# A nanobody on the helical face of a DUF4258 protein

An alanine, the smallest side chain in the site, sits partway along a helix of the target, a bacterial DUF4258 domain-containing protein. Acidic residues lie one turn before it, and a leucine and a glutamine one turn after. None of these binders has been made or tested, and all structures and binding effects are predictions.

Target sequence: MKIIRDCFGRSIRLTDERMAHILQHPEMIDMEAEIDRVLQSPSEVRLSRSDQSVQLFYEYYAKTRVGGKWLSVVVKYANDDGFVVTAYLTDRLKPGECIWPKK

Starting nanobody: QVQLQESGGGLVQAGGSLRLSCAASGSISSVTVAGWYRQAPGKQREFVAISIRTNLNYAGSVKGRFTISRDNAKNTVYLQMNSLEPEDTAVYYCNVLKSGRQYWGQGTQVTVSA

In silico complex, binder last:
Amino acid sequence: MKIIRDCFGRSIRLTDERMAHILQHPEMIDMEAEIDRVLQSPSEVRLSRSDQSVQLFYEYYAKTRVGGKWLSVVVKYANDDGFVVTAYLTDRLKPGECIWPKK
Amino acid sequence: QVQLQESGGGLVQAGGSLRLSCAASGSISSVTVAGWYRQAPGKQREFVAISIRTNLNYAGSVKGRFTISRDNAKNTVYLQMNSLEPEDTAVYYCNVLKSGRQYWGQGTQVTVSA
Repeated sequence: MKIIRDCFGRSIRLTDERMAHILQHPEMIDMEAEIDRVLQSPSEVRLSRSDQSVQLFYEYYAKTRVGGKWLSVVVKYANDDGFVVTAYLTDRLKPGECIWPKK
Repeated sequence: QVQLQESGGGLVQAGGSLRLSCAASGSISSVTVAGWYRQAPGKQREFVAISIRTNLNYAGSVKGRFTISRDNAKNTVYLQMNSLEPEDTAVYYCNVLKSGRQYWGQGTQVTVSA
């Protein structure tokens, strides 16, 4: 397990089991360092419309195994801390209230 | 820090078997995740098999033919490969996750002739 400080200064847990599930997607094999970077310095963070405890961290990468894509890192906050639920590459950001950058 | 070294690759005829070994420099008894990946010529590295605690998972193309296992006393991860096909020809890489970091071996060549 590792702990990453997010762009808001919050502690985010990433377990080896969760990382293993992310890395089973072939396009994600080379993206482990980028997960840390997106949590620390995202282009944008959005609230999930379907689950108020979930926030999605986004950063664009021009060169991935599947071309230029957004990296989405999904974090669930419970009590006083958060944990990574999943991460994936996508062409578009999910709709939701943008909470980062700060206004 | 973990260093990994694969062995057991070679040339085998279709229908044959090989057992790959991955020797680790540090104890793997505390390592929750170990796995095998492969890279065929001209293709990207792809998932083959993974052990997450006691849960095992396999790529569809190898399920029923390949078995991942560990021997903590020997500090080694194995891939038993049965009923090999020419399409299994690749460099096979051992992988371990520790503290959120991937550790890779150097790879071992497996060549399956028709």

Numbering is sequential along each chain. At the start, binder V33 in CDR1, I50 and I52 in CDR2, and L97 in CDR3 surround that alanine, target A20. Each trial mutates the best design so far, called the template, and is compared with it.

## The helix around target A20

What happens when the binder takes N57V and L97H? Predicted binding is greatly reduced. In the template, N57 hydrogen-bonds to target Q24, and L97 lies against target D16, M19, A20 and L23. Valine cannot make that side-chain bond, and histidine brings polarity to a largely nonpolar patch. Either could matter, but the variant has no reliable placement to inspect.

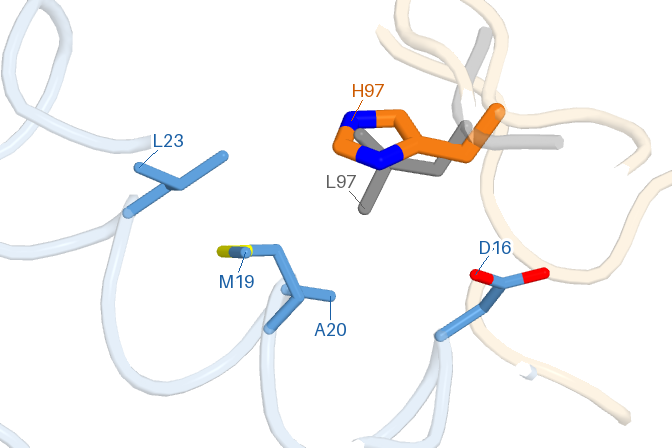
Binder L97H overlaid on the template's pose near target D16, M19, A20 and L23, with the old side chain gray, the new one orange and target residues blue. These views use one predicted model apiece and draw its polar contacts as dashes; the description keeps to bonds found in a majority of the models.

How does the binder fare with R53G and L97Y? It ranks worse. Glycine gives up the salt bridge from R53 to target E17, while tyrosine covers the same residues as leucine. Binder I52 also leaves target A20, and binder Q102 and W104 lose contacts with target I29. The cost cannot be assigned to either mutation alone.

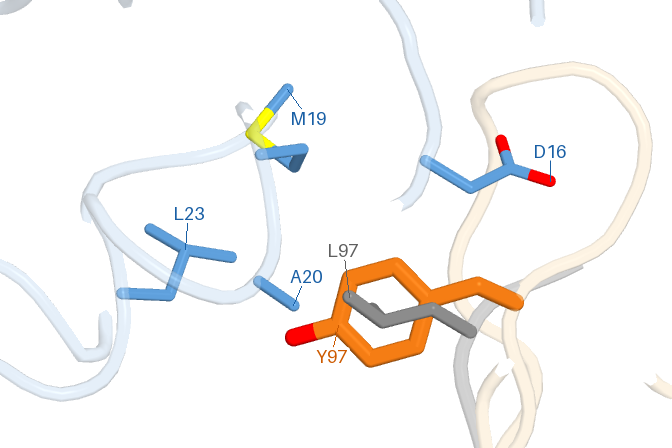
Binder L97Y beside target D16, M19, A20 and L23.

What comes of adding acidic side chains to the binder through N57D and G100E? The modelled interaction gets much weaker, and the binding mode becomes uncertain. In the template, N57 bonds to target Q24, and the backbone of G100 bonds to target K2 and D16. Glutamate may be repelled by D16 or disturb a backbone shape that glycine allows, though burying charge at position 57 could also contribute.

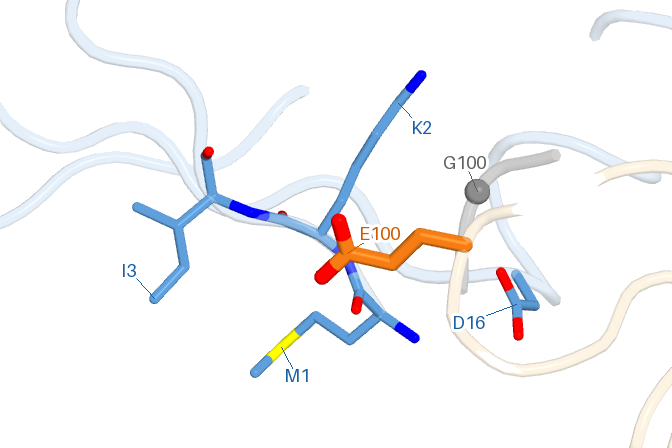
Binder G100E overlaid on the template's pose near target M1, K2, I3 and D16.

What do binder mutations V33D and Q102P do together? The predicted effect is negative, with no dependable arrangement of the complex. V33 normally touches target D16 and A20, so aspartate would put like charges close together. Q102 rests against target L23 and hydrogen-bonds to target I29 and E32. Proline lacks both its side-chain amide and its backbone NH, which could undo those bonds.

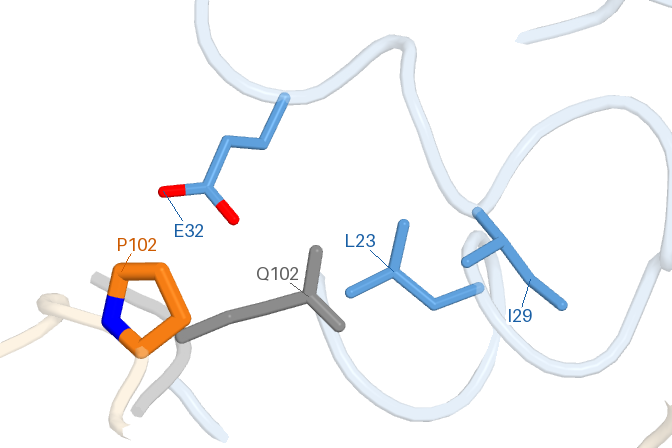
Binder Q102P overlaid on the template's pose near target L23, I29 and E32.

Where do I50V and R53Y, both in CDR2, leave the binder? It ranks better, and this variant becomes the template. Position 50 trades contact with target A20 for target Q24, and Y53 only grazes target E17, so the salt bridge appears dispensable. Binder Y37 gains a hydrogen bond to the backbone of target L23, while binder V33 leaves A20 and binder Q102 loses its backbone bond to target E32. A small shift in seating may explain the gain, though neither mutation is isolated.

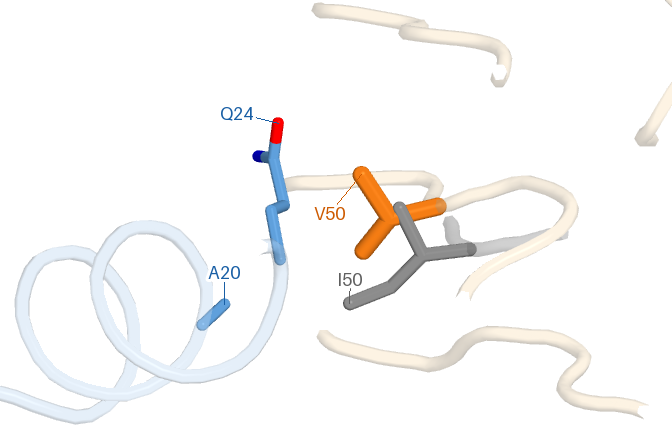
Binder I50V with target A20 and Q24.

What follows when L97Y is paired with Q102A in the binder's CDR3? Predicted binding is improved, and both mutations are carried forward. Y97 spans target D16, M19, A20 and L23, as leucine does. Alanine gives up glutamine's contacts with target L23 and I29 and its side-chain bond to target E32, but the backbone bond to E32 returns. Since L97Y also appears in a variant that ranks worse, context seems important: perhaps a small neighbor leaves room for the ring.

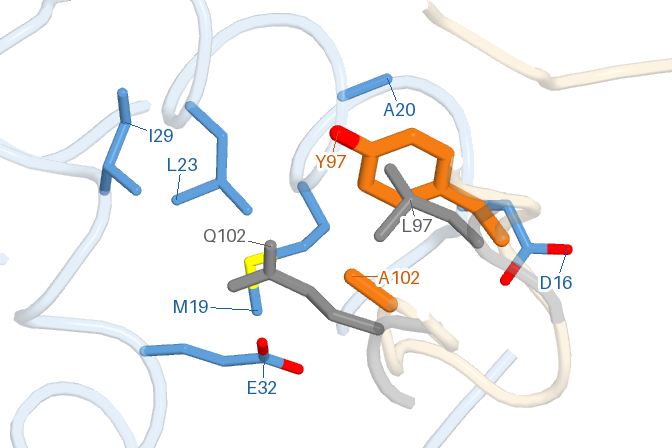
Binder L97Y and Q102A with target D16, M19, A20, L23, I29 and E32.

## The polar flanks at target D16, E17 and Q24

How does the new template respond to I52E and A102I? The predicted effect is strongly negative. Binder I52 touches target E17 and A20, whereas glutamate keeps only E17, setting acid beside acid. Binder I102 touches target E32 without the backbone bond that alanine makes, and binder S99 loses its backbone bond to target D16. Charge repulsion and a displaced CDR3 are both plausible causes.

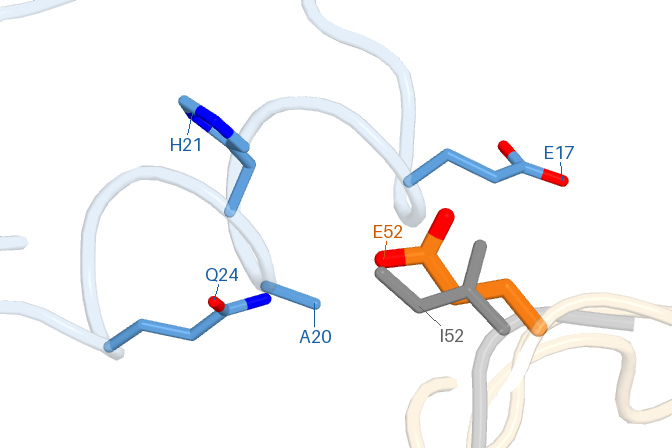
Binder I52E with target E17, A20, H21 and Q24.

What about a pair of binder tyrosines, I52Y and S99Y? Predicted binding is essentially unchanged, so the template stays. Y52 keeps the contacts with target E17 and A20 and adds a hydrogen bond to target Q24, while Y99 retains the backbone bond to target D16. The added bond may merely repay the cost of taking polar groups out of water, or the mutations may offset each other.

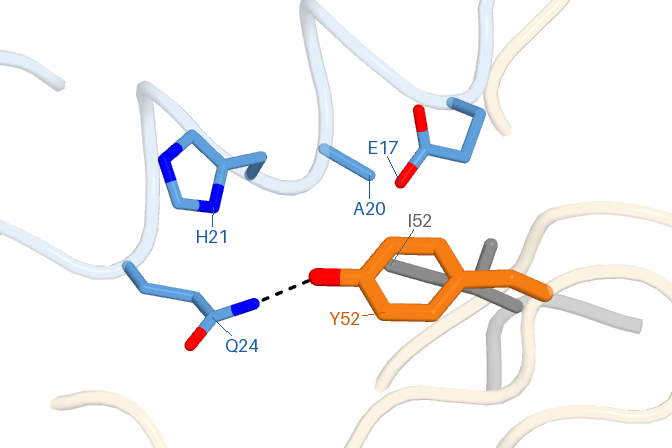
Binder I52Y with target E17, A20, H21 and Q24.

What does binder S99W do on its own? The modelled interaction gets stronger, and W99 joins the template. Serine and tryptophan make the same backbone hydrogen bond to target D16, so the contacts do not explain the gain. The large ring might steady the loop or shield that bond from water.

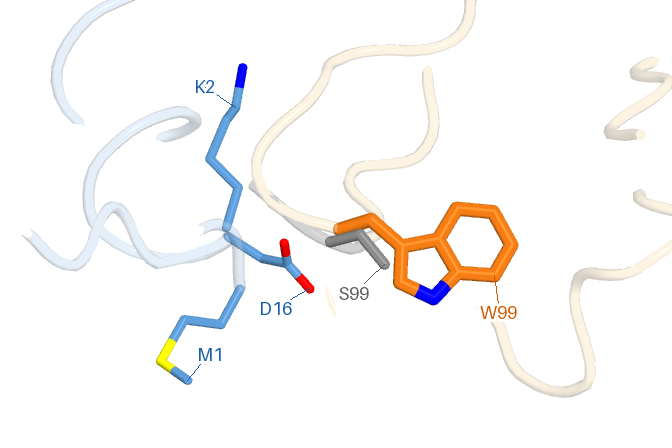
Binder S99W near target M1, K2 and D16.

How do V50H and Y53W in CDR2 affect the binder? It ranks far worse and cannot be placed with confidence. In the template, V50 sits against target Q24, and Y53 just brushes target E17. Histidine may be too bulky or polar for the space beside the helix, but a penalty from tryptophan cannot be excluded.

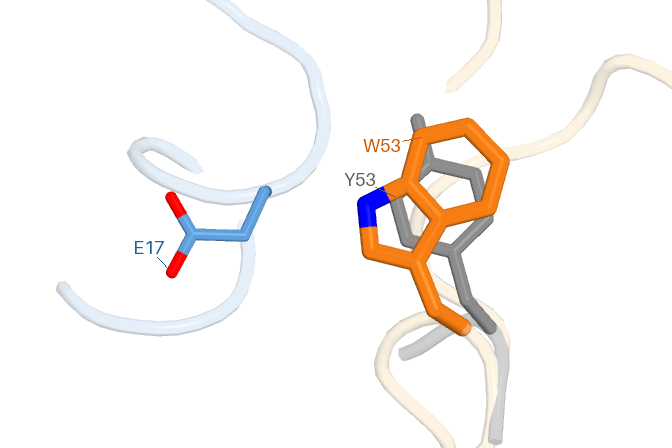
Binder Y53W overlaid on the template's pose near target E17.

And if the binder's only mutation is V50L? The predicted effect is about neutral, and valine is kept. Leucine reaches target A20 as well as Q24, and binder R45 gains contact with target I29, but binder I52 loses A20. The longer side chain seems to redistribute the packing without improving it.

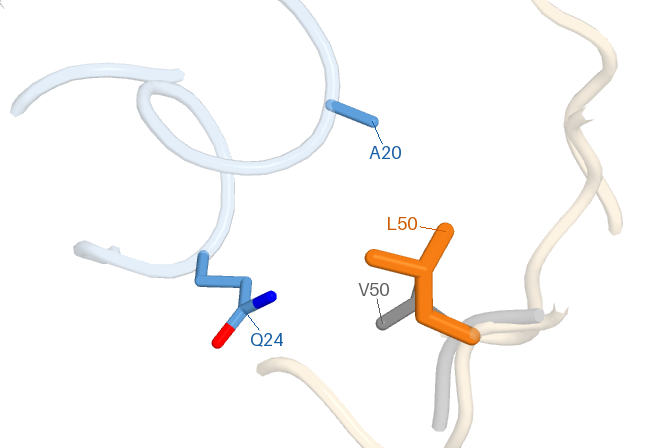
Binder V50L with target A20 and Q24.

## CDR3 and the patch at target M19 and L23

What happens when binder V33N accompanies Y97L, a return to the original leucine? Predicted binding is sharply reduced, leaving no trustworthy model of the complex. The template's V33 touches target D16, and its Y97 covers target D16, M19, A20 and L23. Leucine occupies that patch in earlier templates, so the trouble may be the polar asparagine, or leucine may fill too little space now that binder position 102 is alanine.

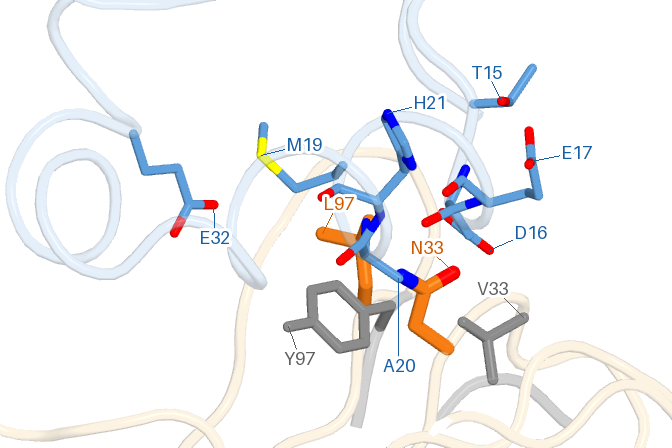
Binder Y97L and V33N overlaid on the template's pose near target D16, E17, M19 and A20.

How does the binder rank with Y97F and W99K? It ranks far worse, and its position on the target is unresolved. Phenylalanine keeps the ring that lies on the helix but drops the hydroxyl. Lysine replaces the tryptophan whose backbone bonds to target D16. Losing tryptophan plausibly costs something, given its earlier gain, but the hydroxyl may matter too, although no hydrogen bond is seen for it.

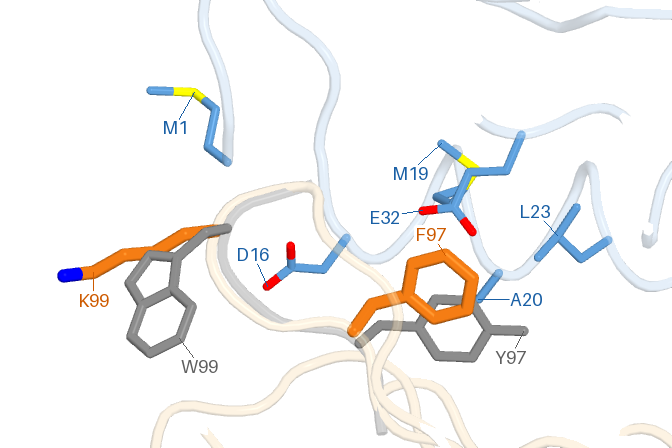
Binder Y97F and W99K overlaid on the template's pose near target M1, D16, M19, A20, L23 and E32.

What is the effect of placing arginines in the binder's CDR3, through Y97R and G100R? The modelled interaction gets far weaker, and no new contacts can be trusted. Although target D16 and E32 are acidic, these mutations remove the ring against target M19 and L23 and the glycine bonded to target K2 and D16. Complementary charge apparently does not make up for the change in shape.

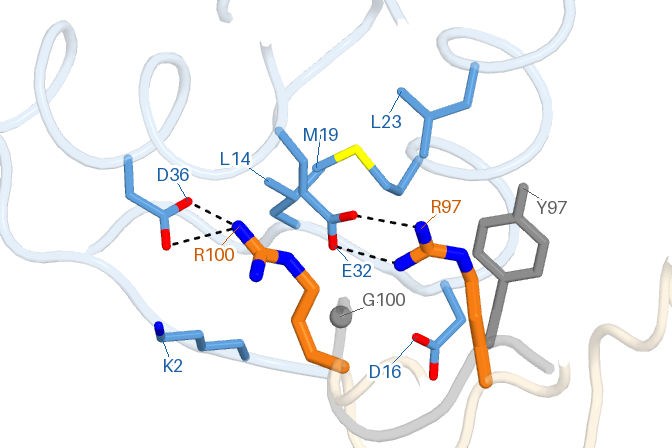
Binder G100R and Y97R with target K2, D16, M19, L23 and E32.

What if binder Y97R comes with G100I instead? Again the predicted effect is strongly negative, with the binding mode in doubt. Branched isoleucine restricts the backbone and could disrupt the bonds that glycine makes to target K2 and D16. Because this trial shares Y97R with the previous one, losing the ring on the helix could also account for both results.

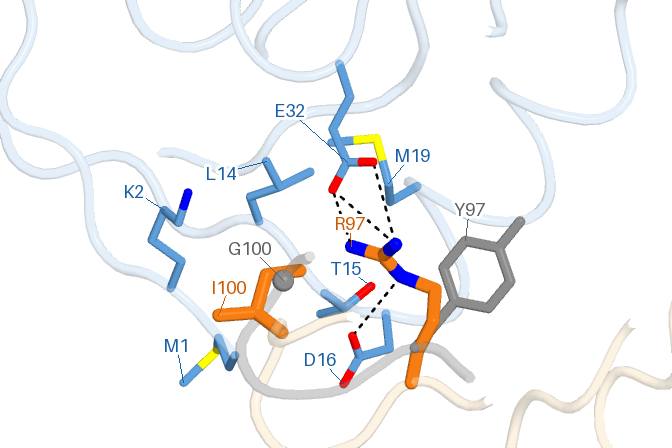
Binder G100I and Y97R with target K2, L14, D16, M19 and E32.

How do the larger side chains of Y97W and A102H suit the binder? Predicted binding is much reduced, and no convincing complex emerges. In the template, Y97 lies on the target helix while nearby A102 bonds through its backbone to target E32. Enlarging both may overcrowd this part of the interface, though their separate effects are unknown.

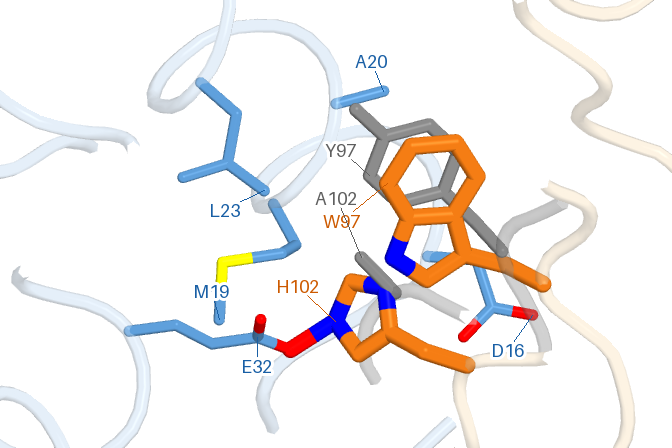
Binder Y97W and A102H with target D16, M19, A20, L23 and E32.

What does the single binder mutation Y97E do? The variant ranks far worse and has no reliable placement. Here the loss belongs to position 97 alone. Glutamate removes the aromatic surface from target M19, A20 and L23 and would bring negative charge close to target D16, so lost packing and repulsion probably act together.

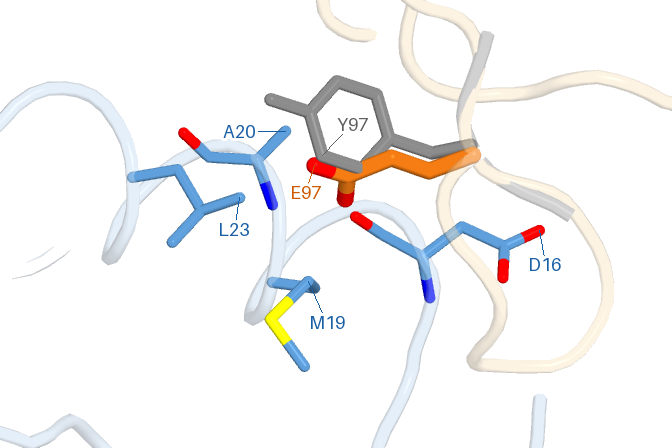
Binder Y97E overlaid on the template's pose near target D16, M19, A20 and L23.

What results from binder Y97N with A102L? The modelled interaction becomes much weaker, and its geometry is uncertain. Asparagine is probably too short and polar to cover the helix as tyrosine does. Leucine might also disturb the backbone bond from A102 to target E32, which is missing in the earlier variant with isoleucine there.

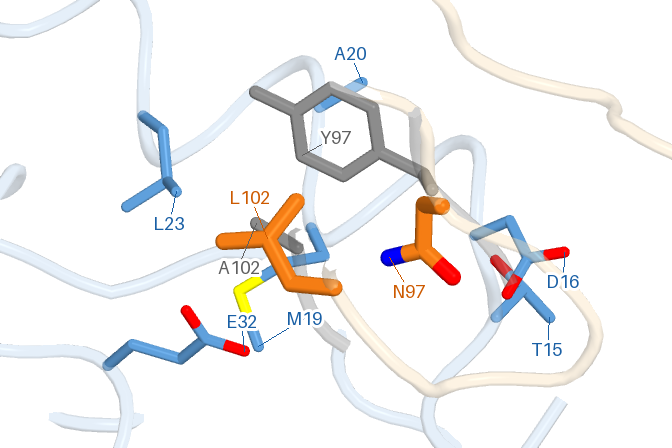
Binder Y97N and A102L overlaid on the template's pose near target D16, M19, A20, L23 and E32.

## The whole interface

The best design overall carries I50V, R53Y, L97Y, S99W and Q102A. It ranks far better than the starting nanobody, and its interface is predicted with confidence.

Final sequence: QVQLQESGGGLVQAGGSLRLSCAASGSISSVTVAGWYRQAPGKQREFVAVSIYTNLNYAGSVKGRFTISRDNAKNTVYLQMNSLEPEDTAVYYCNVYKWGRAYWGQGTQVTVSA

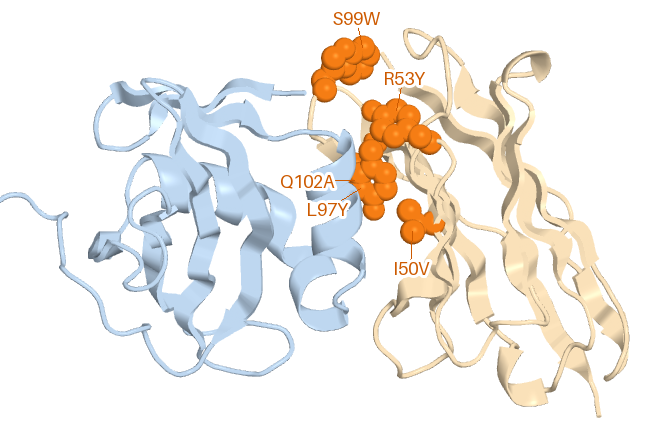
The final complex, with the target pale blue, the binder pale orange and the side chains that differ from the start as orange spheres.

The predictions favor a binder that covers target D16, M19, A20 and L23 with a largely nonpolar side chain at position 97, best of all tyrosine paired with a small alanine at 102. Around it, CDR3 relies on backbone hydrogen bonds: binder W99 to target D16, binder G100 to target K2 and D16, and binder A102 to target E32. Tryptophan is favored over serine at 99. Glycine is the cautious choice at 100, although it is never replaced on its own.

Elsewhere on the helix, the favored design keeps nonpolar binder V33 and I52, with binder F47 and N57 meeting target Q24. Valine and leucine serve about equally at binder position 50, and position 53 can do without a salt bridge. The framework completes the interface, with binder Y37 and W104 against target I29, Y37 bonded to the backbone of target L23, and binder Q44 and R45 at target R65.

The clearest thing to avoid is glutamate at binder position 97. With less certainty, because the mutations come in pairs, the predictions also disfavor other acidic side chains facing target D16 and E17, polar replacements at binder positions 33, 50 and 97, and proline or bulky replacements at 102.